The target is an archaeal metal-dependent transcriptional regulator.

Target sequence: MKEQLTLTRRERDCVVAIREKGSAEFPIRLAEIAKIMGLKPPTVIEILKRLESKGLVTREKGMVVLTDSGKESYNYIVNCHRILETIFVDSGIDLDEACREVSAFDYMIDADSAMKLSAFVGKPTSCPHGKPIIYG

Starting antibody Fv, with heavy (HC) and light (LC) chains each numbered sequentially: VH: QVQLVQSGAEVKKPGASVKVSCKAFGYNFLNHRIHWVRQAPGQGLEWVGWIGPLFGLTNYAQKFQGRVTMTRDTSISTAYMELSRLRSDDTAVYYCARFRRANYARGNRDYWGQGTMVTVSS VL: DIQMTQSPSSVSASVGDRVTIACRASQSLYILLNWYQQRPGKAPQLLIYAVSNLQSGVPSRFSGSGSGTDFTLTINSLQPEDFATYYCQQNKKSPITFGGGTKLEIK

In silico complex, binder last:
Amino acid sequence: MKEQLTLTRRERDCVVAIREKGSAEFPIRLAEIAKIMGLKPPTVIEILKRLESKGLVTREKGMVVLTDSGKESYNYIVNCHRILETIFVDSGIDLDEACREVSAFDYMIDADSAMKLSAFVGKPTSCPHGKPIIYG
Amino acid sequence: QVQLVQSGAEVKKPGASVKVSCKAFGYNFLNHRIHWVRQAPGQGLEWVGWIGPLFGLTNYAQKFQGRVTMTRDTSISTAYMELSRLRSDDTAVYYCARFRRANYARGNRDYWGQGTMVTVSS
Amino acid sequence: DIQMTQSPSSVSASVGDRVTIACRASQSLYILLNWYQQRPGKAPQLLIYAVSNLQSGVPSRFSGSGSGTDFTLTINSLQPEDFATYYCQQNKKSPITFGGGTKLEIK
């Protein structure tokens, strides 16, 4: 039985913020993460410590990047998000509502389950925002 | 071969109601919403709403809220649109349609009924 | 509601011409923009979905482009069967709305 890492909503949001706003060339600073998340710096430090203990981030002098495991977690989360968002929009939920609703639970869905849902509904190649859905 | 077949043309007086039917063939009726779109003579396309056949859930354009009722009979794969308190500006061709799901690749296309002319005149 | 503004409202053109039809939305649609063709007396037919993807069976002389709020349908080398009315349509947000239409007529 393969165990999947459990993330909280705040941890999920932090992983997404780091990947989408930072890069290997321009790592994101703690102050920017706090601004993006609307949280005070001590709260962000707590979240980063939990992510670091899970092996998902590294921190050095206020700079934050995802590890390889952190990038893998990001990829699972966004891929699941894109699959579910597609299903919600194609079911008639308005895009902004679909995006908000899916963000509330995309990190809770097993990657294999998301892939099976995608196959069941016809294996969409992109989400309604135009982002690719990766099958492989 | 997927097909949507609508009921025939109707002539009604103002204040009356009309009920247009849309019978689905060639696919699992429960799996796809049926949309209703109307077109007044010489005018553009106007979305009226949709019905989801599985649970009978509906979504109506605000303009029609309170006057339109969409229903279905799953035993005969048929959707219905009823419009009440008819006015002369409700004169239009009423189409039912099954829209393509934008992100599904295989076998996916739009299907439209032939249209039902509803004429409202005194 | 998302307003869809289509221009021009009509175009007079000859077989072989290139025609461009514009559609502007009152807010970003991302990819949720479709194009329909309607021949006189017929139901609309889906031509292009998700901005730029040709529905199966649609000739390659049709193309769609654009992003955000501004979208374009282009018909290269018009054929007799292309004289019809064209509508853009958004499905990002209920109510689903169409552009006012562009009638393409033989010059």

All structures and binding outcomes here come from computation, and none has been measured.

## Alanine in CDR-L1

What does LC Ile31Ala do to the starting design? Predicted binding is weaker. The isoleucine rests against target Pro128 and Gly130, and with alanine the complex cannot be modelled reliably. Lost nonpolar contact is a plausible cause.

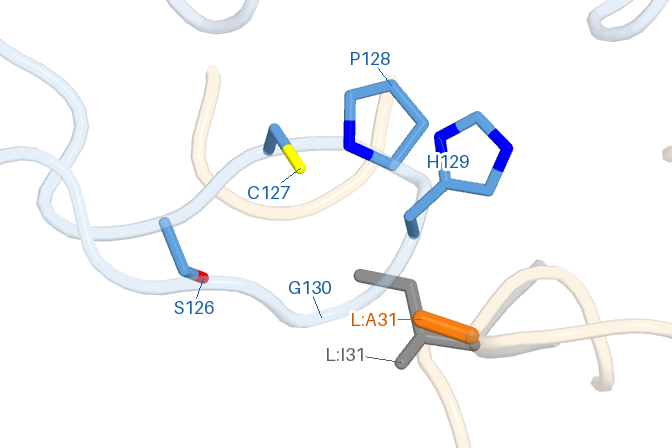
LC Ile31Ala near target Pro128 and Gly130, with the old side chain gray, the new one orange and target residues blue. Throughout, dashed lines are the polar contacts of just the one model drawn; a bond that most other predictions lack is treated as absent in the text.

## Arginine in CDR-H1

How does HC Asn31Arg fare? It is strongly favored by the calculation, and this candidate becomes the current lead. Neither residue steadily touches the target, so the effect appears indirect. Elsewhere, HC Arg33 and HC Arg101 gain hydrogen bonds to the backbones of target Asp90 and Val121, respectively, while LC Leu32 loses contact with target Val89.

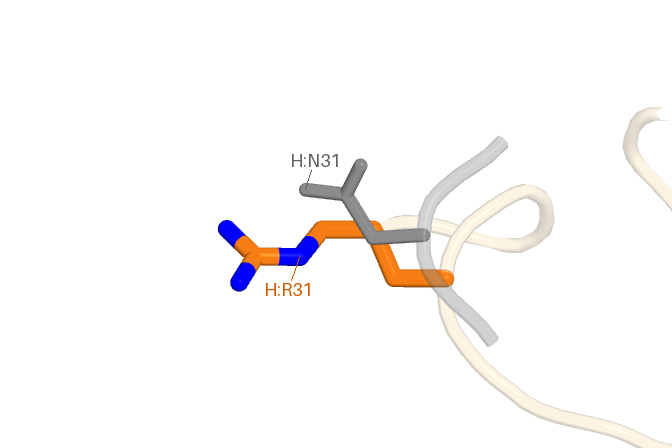
HC Asn31Arg, with no target residue near enough to draw.

## Isoleucine in CDR-H3

Does HC Tyr104Ile help or hurt? The candidate is predicted to bind far more weakly than the current lead. The tyrosine lies against target Thr86, Gly122, Lys123 and Pro124. The variant has no dependable placement, but a short, branched side chain probably cannot cover the same surface as the ring.

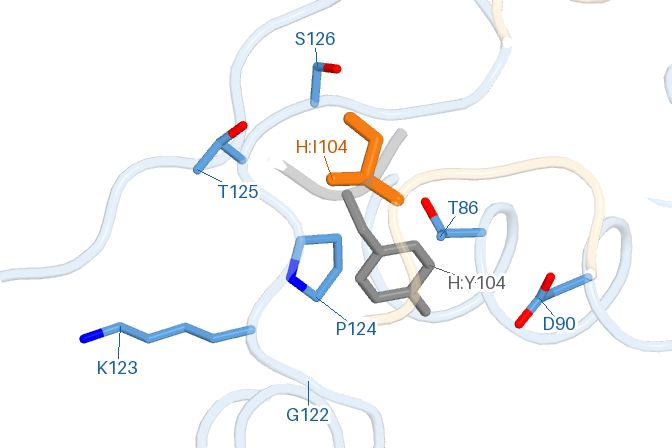
HC Tyr104Ile beside target Thr86, Gly122, Lys123 and Pro124.

## Leucine in CDR-L1

What about a swap between isomers, LC Ile31Leu? It is computed to be highly unfavorable. Leucine is similarly nonpolar but branches farther from the backbone, which may alter the fit against target Pro128 and Gly130. Its own contacts are too uncertain to confirm this.

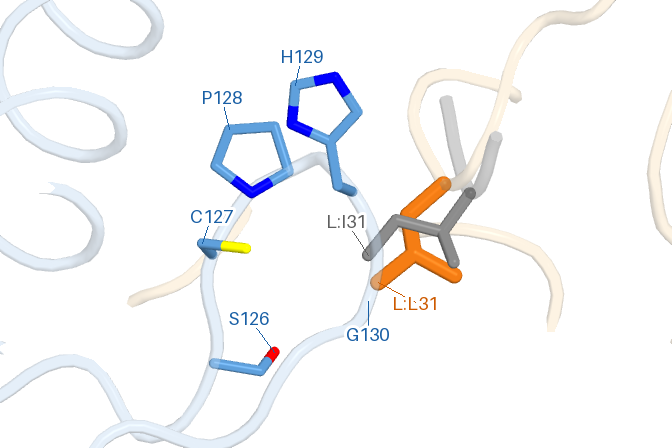
LC Ile31Leu alongside target Ser126 through Gly130.

## Both CDR3 loops

What happens when HC Arg101Thr, HC Tyr104Ile and LC Lys92Tyr come together? Predicted binding is much weaker, and no clear binding geometry emerges. In the current lead, HC Arg101 forms a salt bridge with target Asp90, which neutral threonine cannot do, and LC Lys92 touches target Leu95. HC Tyr104Ile is already costly alone, so the share of the other mutations is unknown.

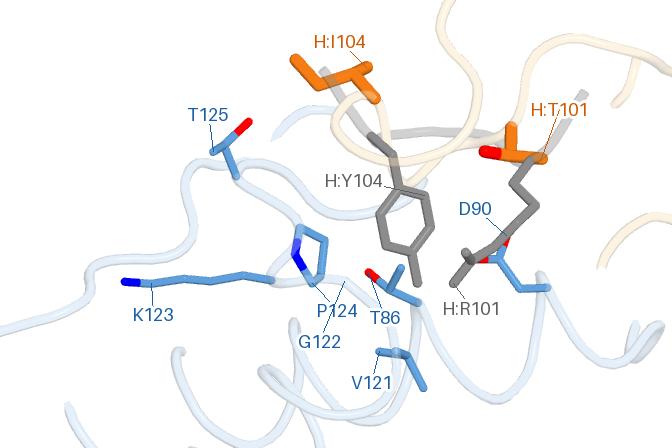
HC Tyr104Ile and HC Arg101Thr near target Thr86, Asp90 and Val121 through Thr125.

## Tyrosine in CDR-H1

How does the calculation treat HC Arg33Tyr? It strongly disfavors the mutation. Both side chains sit against target Ser91 and Gly92, but the hydrogen bond moves from the backbone of target Asp90 to that of Ser91. Arginine's flexible reach, or its positive charge near an acidic residue, may be what matters.

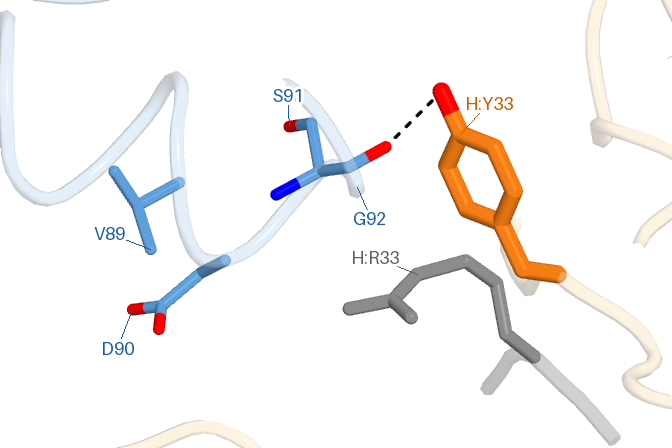
HC Arg33Tyr beside target Asp90, Ser91 and Gly92.

## Valine, asparagine and tyrosine

What follows from HC Arg101Val, LC Ile31Asn and LC Lys92Tyr? The set is predicted to diminish binding greatly. It removes the charge paired with target Asp90, puts a polar group where isoleucine meets target Pro128, and adds a ring at a position touching target Leu95. Without a trustworthy model of the complex, any of these could be responsible.

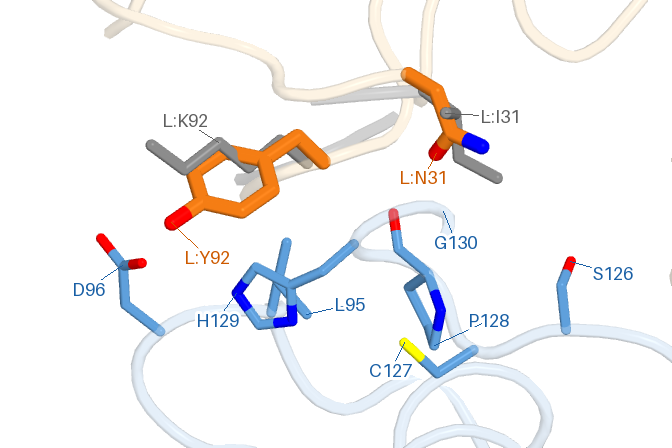
LC Lys92Tyr and LC Ile31Asn, laid onto the earlier design's pose, near target Leu95, Pro128 and Gly130.

## CDR-L1 with CDR-L3

Where do LC Leu32Ile, LC Lys92Tyr and LC Lys93Asn take the design? To much weaker predicted binding, with the antibody's placement unresolved. In the current lead, LC Leu32 contacts target Leu95 and Pro128, LC Lys92 meets target Leu95, and LC Lys93 lies against target Asp94. Losing positive charge near that aspartate may contribute, as may altered packing.

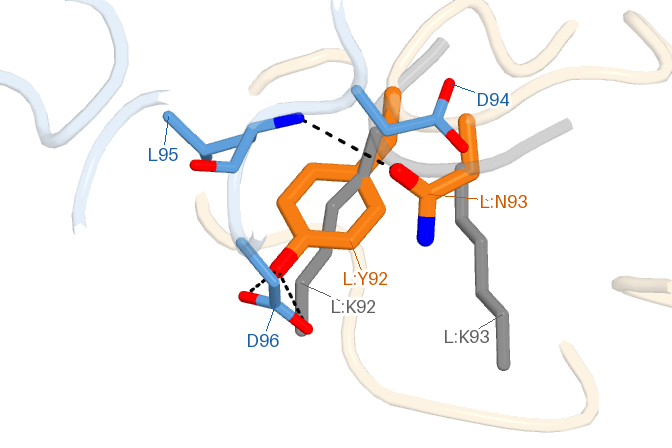
LC Lys92Tyr and LC Lys93Asn near target Asp94, Leu95 and Asp96.

## Tryptophan in CDR-L3

What does the extra bulk of LC Ile96Trp do? It is predicted to boost binding and joins HC Asn31Arg in the current lead. Neither side chain makes lasting contact with the target, but HC Asn103 gains a hydrogen bond to target Ser126. The larger ring might adjust how neighboring loops sit.

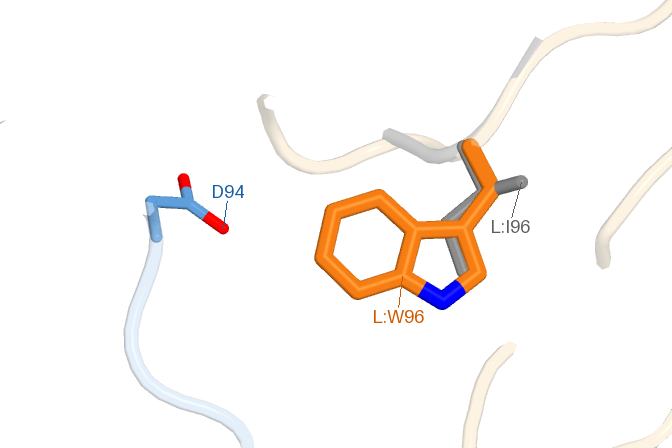
LC Ile96Trp with target Asp94.

## Side chains of similar size

How do HC Asn103Asp, LC Tyr30Phe and LC Lys93Met perform together? They are heavily disfavored by the calculation, which settles on no reliable arrangement. In the current lead, HC Asn103 hydrogen bonds with target Thr125, Ser126 and Cys127, LC Tyr30 touches target Leu95 and His129, and LC Lys93 meets target Asp94. Each mutation removes a side-chain hydrogen-bond donor, and the set makes the antibody more negative, so chemistry may matter more than size here.

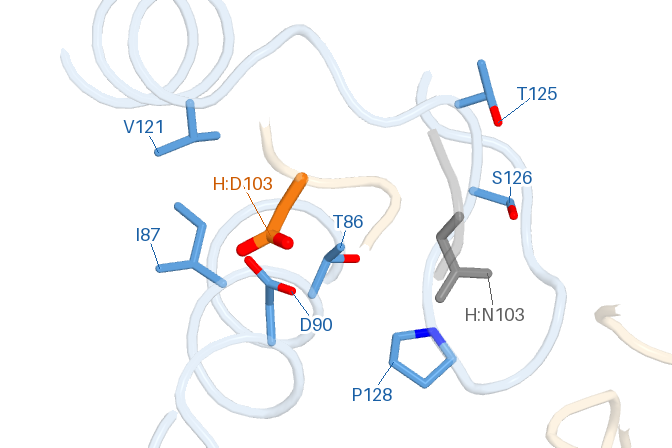
HC Asn103Asp, laid onto the earlier design's pose, near target Thr86, Asp90, Thr125 and Ser126.

## Serine in CDR-H3

What is the effect of HC Arg101Ser alone? Predicted binding is far weaker. Serine still touches target Asp90 but lacks the salt bridge to it and the hydrogen bond to the target Val121 backbone. HC Arg33, HC Trp50 and HC Asn103 also lose interactions, although HC Arg106 gains contact with target Gly122. HC Arg101 therefore seems to help organize the wider interface.

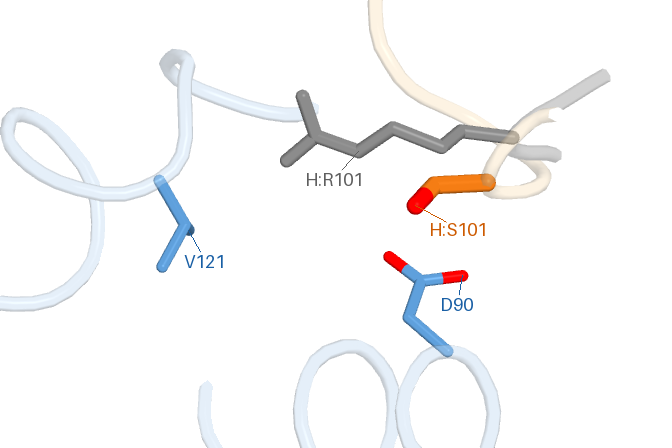
HC Arg101Ser beside target Asp90 and Val121.

## Proline, leucine and threonine

And if HC Arg101Pro is combined with LC Ile31Leu and LC Ser94Thr? This candidate is predicted to bind much more weakly. LC Thr94 preserves the hydrogen bonds to target Asp94, and LC Leu31 trades packing against target Pro128 for a backbone hydrogen bond. Proline gives up the salt bridge to target Asp90 and the bond to target Val121. New hydrogen bonds from HC Ala102 to target Asp90 and from HC Arg33 to target Gly92 apparently do not compensate.

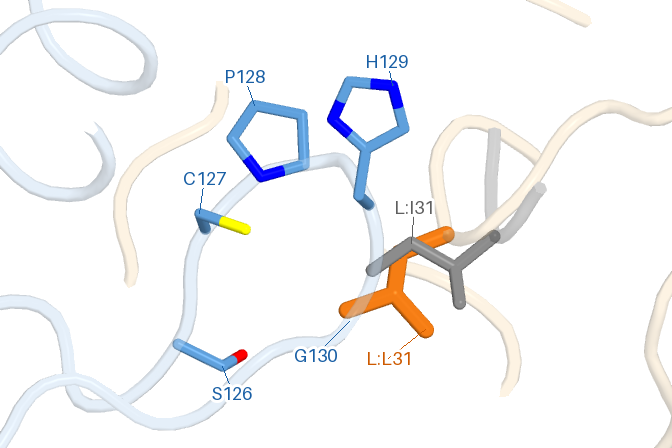
LC Ile31Leu near target Pro128, His129 and Gly130.

## Across the HC loops

What comes of HC Arg33Tyr, HC Trp50Leu and HC Arg101Val? The combination is computed to be very unfavorable, leaving the bound structure uncertain. It removes both arginines that engage target Asp90, plus the ring resting on target Gly92. Since each arginine also proves sensitive alone, this says little about the tryptophan.

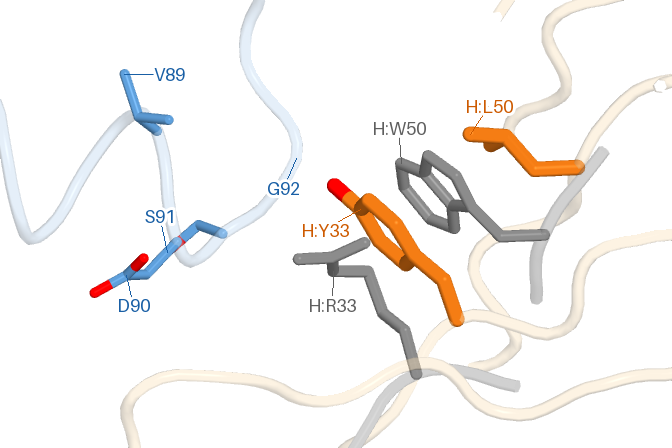
HC Arg33Tyr and HC Trp50Leu beside target Val89 through Gly92.

## Lysine in CDR-L1

Which way does LC Leu32Lys move the prediction? It is predicted to diminish binding sharply. The leucine nestles against target Leu95 and Pro128, both nonpolar. Lysine cannot be placed with confidence, but burying its charge there would probably be costly.

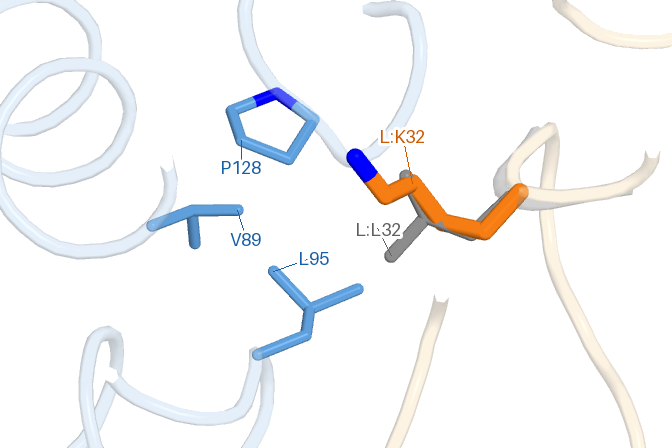
LC Leu32Lys near target Val89, Leu95 and Pro128.

## Leucine, alanine and serine

How do HC Ile34Leu, LC Ile31Ala and LC Asn91Ser fare as a set? Predicted binding is stronger, and all three enter the current lead. LC Ala31 replaces isoleucine's packing against target Pro128 and Gly130 with a backbone-to-backbone hydrogen bond to Pro128. The other two positions have no persistent target contact before or after. HC Asn103 gains contact with target Thr86 but loses its hydrogen bond to target Ser126, and HC Arg33 no longer rests on target Ser91.

LC Ile31Ala alone is disfavored in the starting design, so its effect may depend on context, or its companions may outweigh it. No single mutation can take the credit.

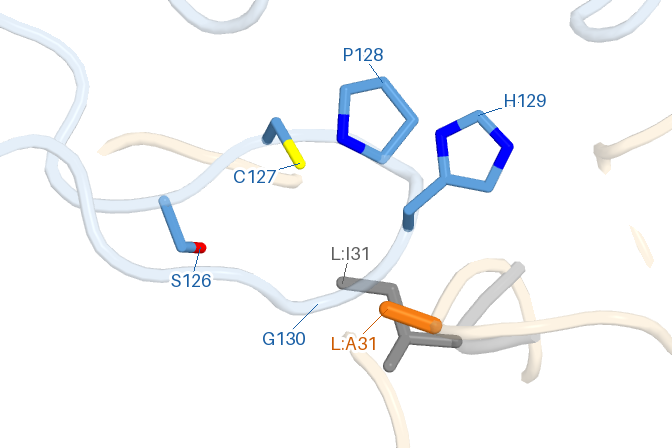
LC Ile31Ala alongside target Ser126 through Gly130.

## CDR-H3 with CDR-L1

What results from HC Asn103Tyr, HC Tyr104Met and LC Tyr30Leu? The calculation strongly disfavors this candidate and yields no convincing complex. In the current lead, HC Asn103 bonds through its backbone to target Thr125, HC Tyr104 covers target Thr86 and Val121 through Pro124, and LC Tyr30 meets target Leu95 and His129. Crowding at the first site or loss of the rings at the others could explain the drop.

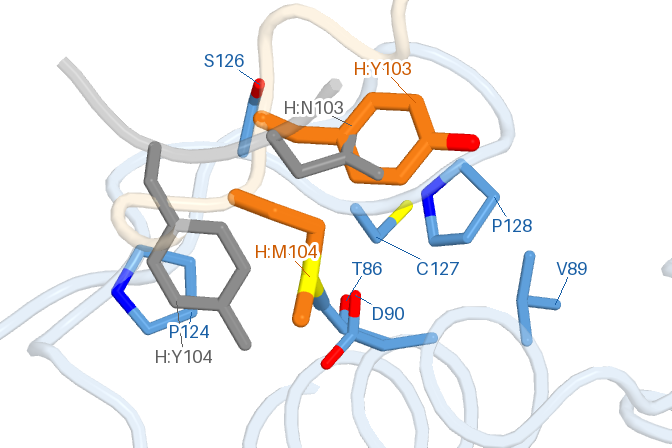
HC Asn103Tyr and HC Tyr104Met near target Thr86, Asp90, Pro124 and Ser126.

## What the predictions favor

The best candidate overall carries HC Asn31Arg, HC Ile34Leu, LC Ile31Ala, LC Asn91Ser and LC Ile96Trp. It is predicted to bind far more tightly than the starting design, with a confidently modelled interface.

Its sequence: VH: QVQLVQSGAEVKKPGASVKVSCKAFGYNFLRHRLHWVRQAPGQGLEWVGWIGPLFGLTNYAQKFQGRVTMTRDTSISTAYMELSRLRSDDTAVYYCARFRRANYARGNRDYWGQGTMVTVSS VL: DIQMTQSPSSVSASVGDRVTIACRASQSLYALLNWYQQRPGKAPQLLIYAVSNLQSGVPSRFSGSGSGTDFTLTINSLQPEDFATYYCQQSKKSPWTFGGGTKLEIK

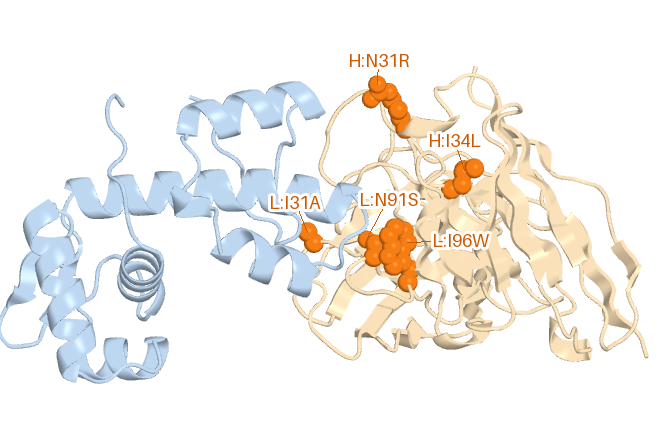
The whole final complex, with the target pale blue, the binder pale orange and side chains that differ from the start as orange spheres.

The predictions favor arginines at HC 33 and HC 101 to engage the backbone and carboxylate of target Asp90, tyrosine at HC 104 across the target's Val121 to Pro124 stretch, and nonpolar leucine at LC 32 against target Leu95 and Pro128. HC Trp50, HC Asn103, LC Tyr30 and LC Lys92 through Ser94 complete the interface, though their side chains are tested only in combinations. LC 31 accommodates isoleucine or, in the final context, alanine, while leucine is disfavored.

The calculations argue against removing either arginine, replacing the HC 104 ring with an aliphatic side chain, or putting lysine at LC 32. Every favored candidate keeps those anchors and changes at least one position with no steady target contact, which suggests that the residues supporting the binding loops also deserve attention.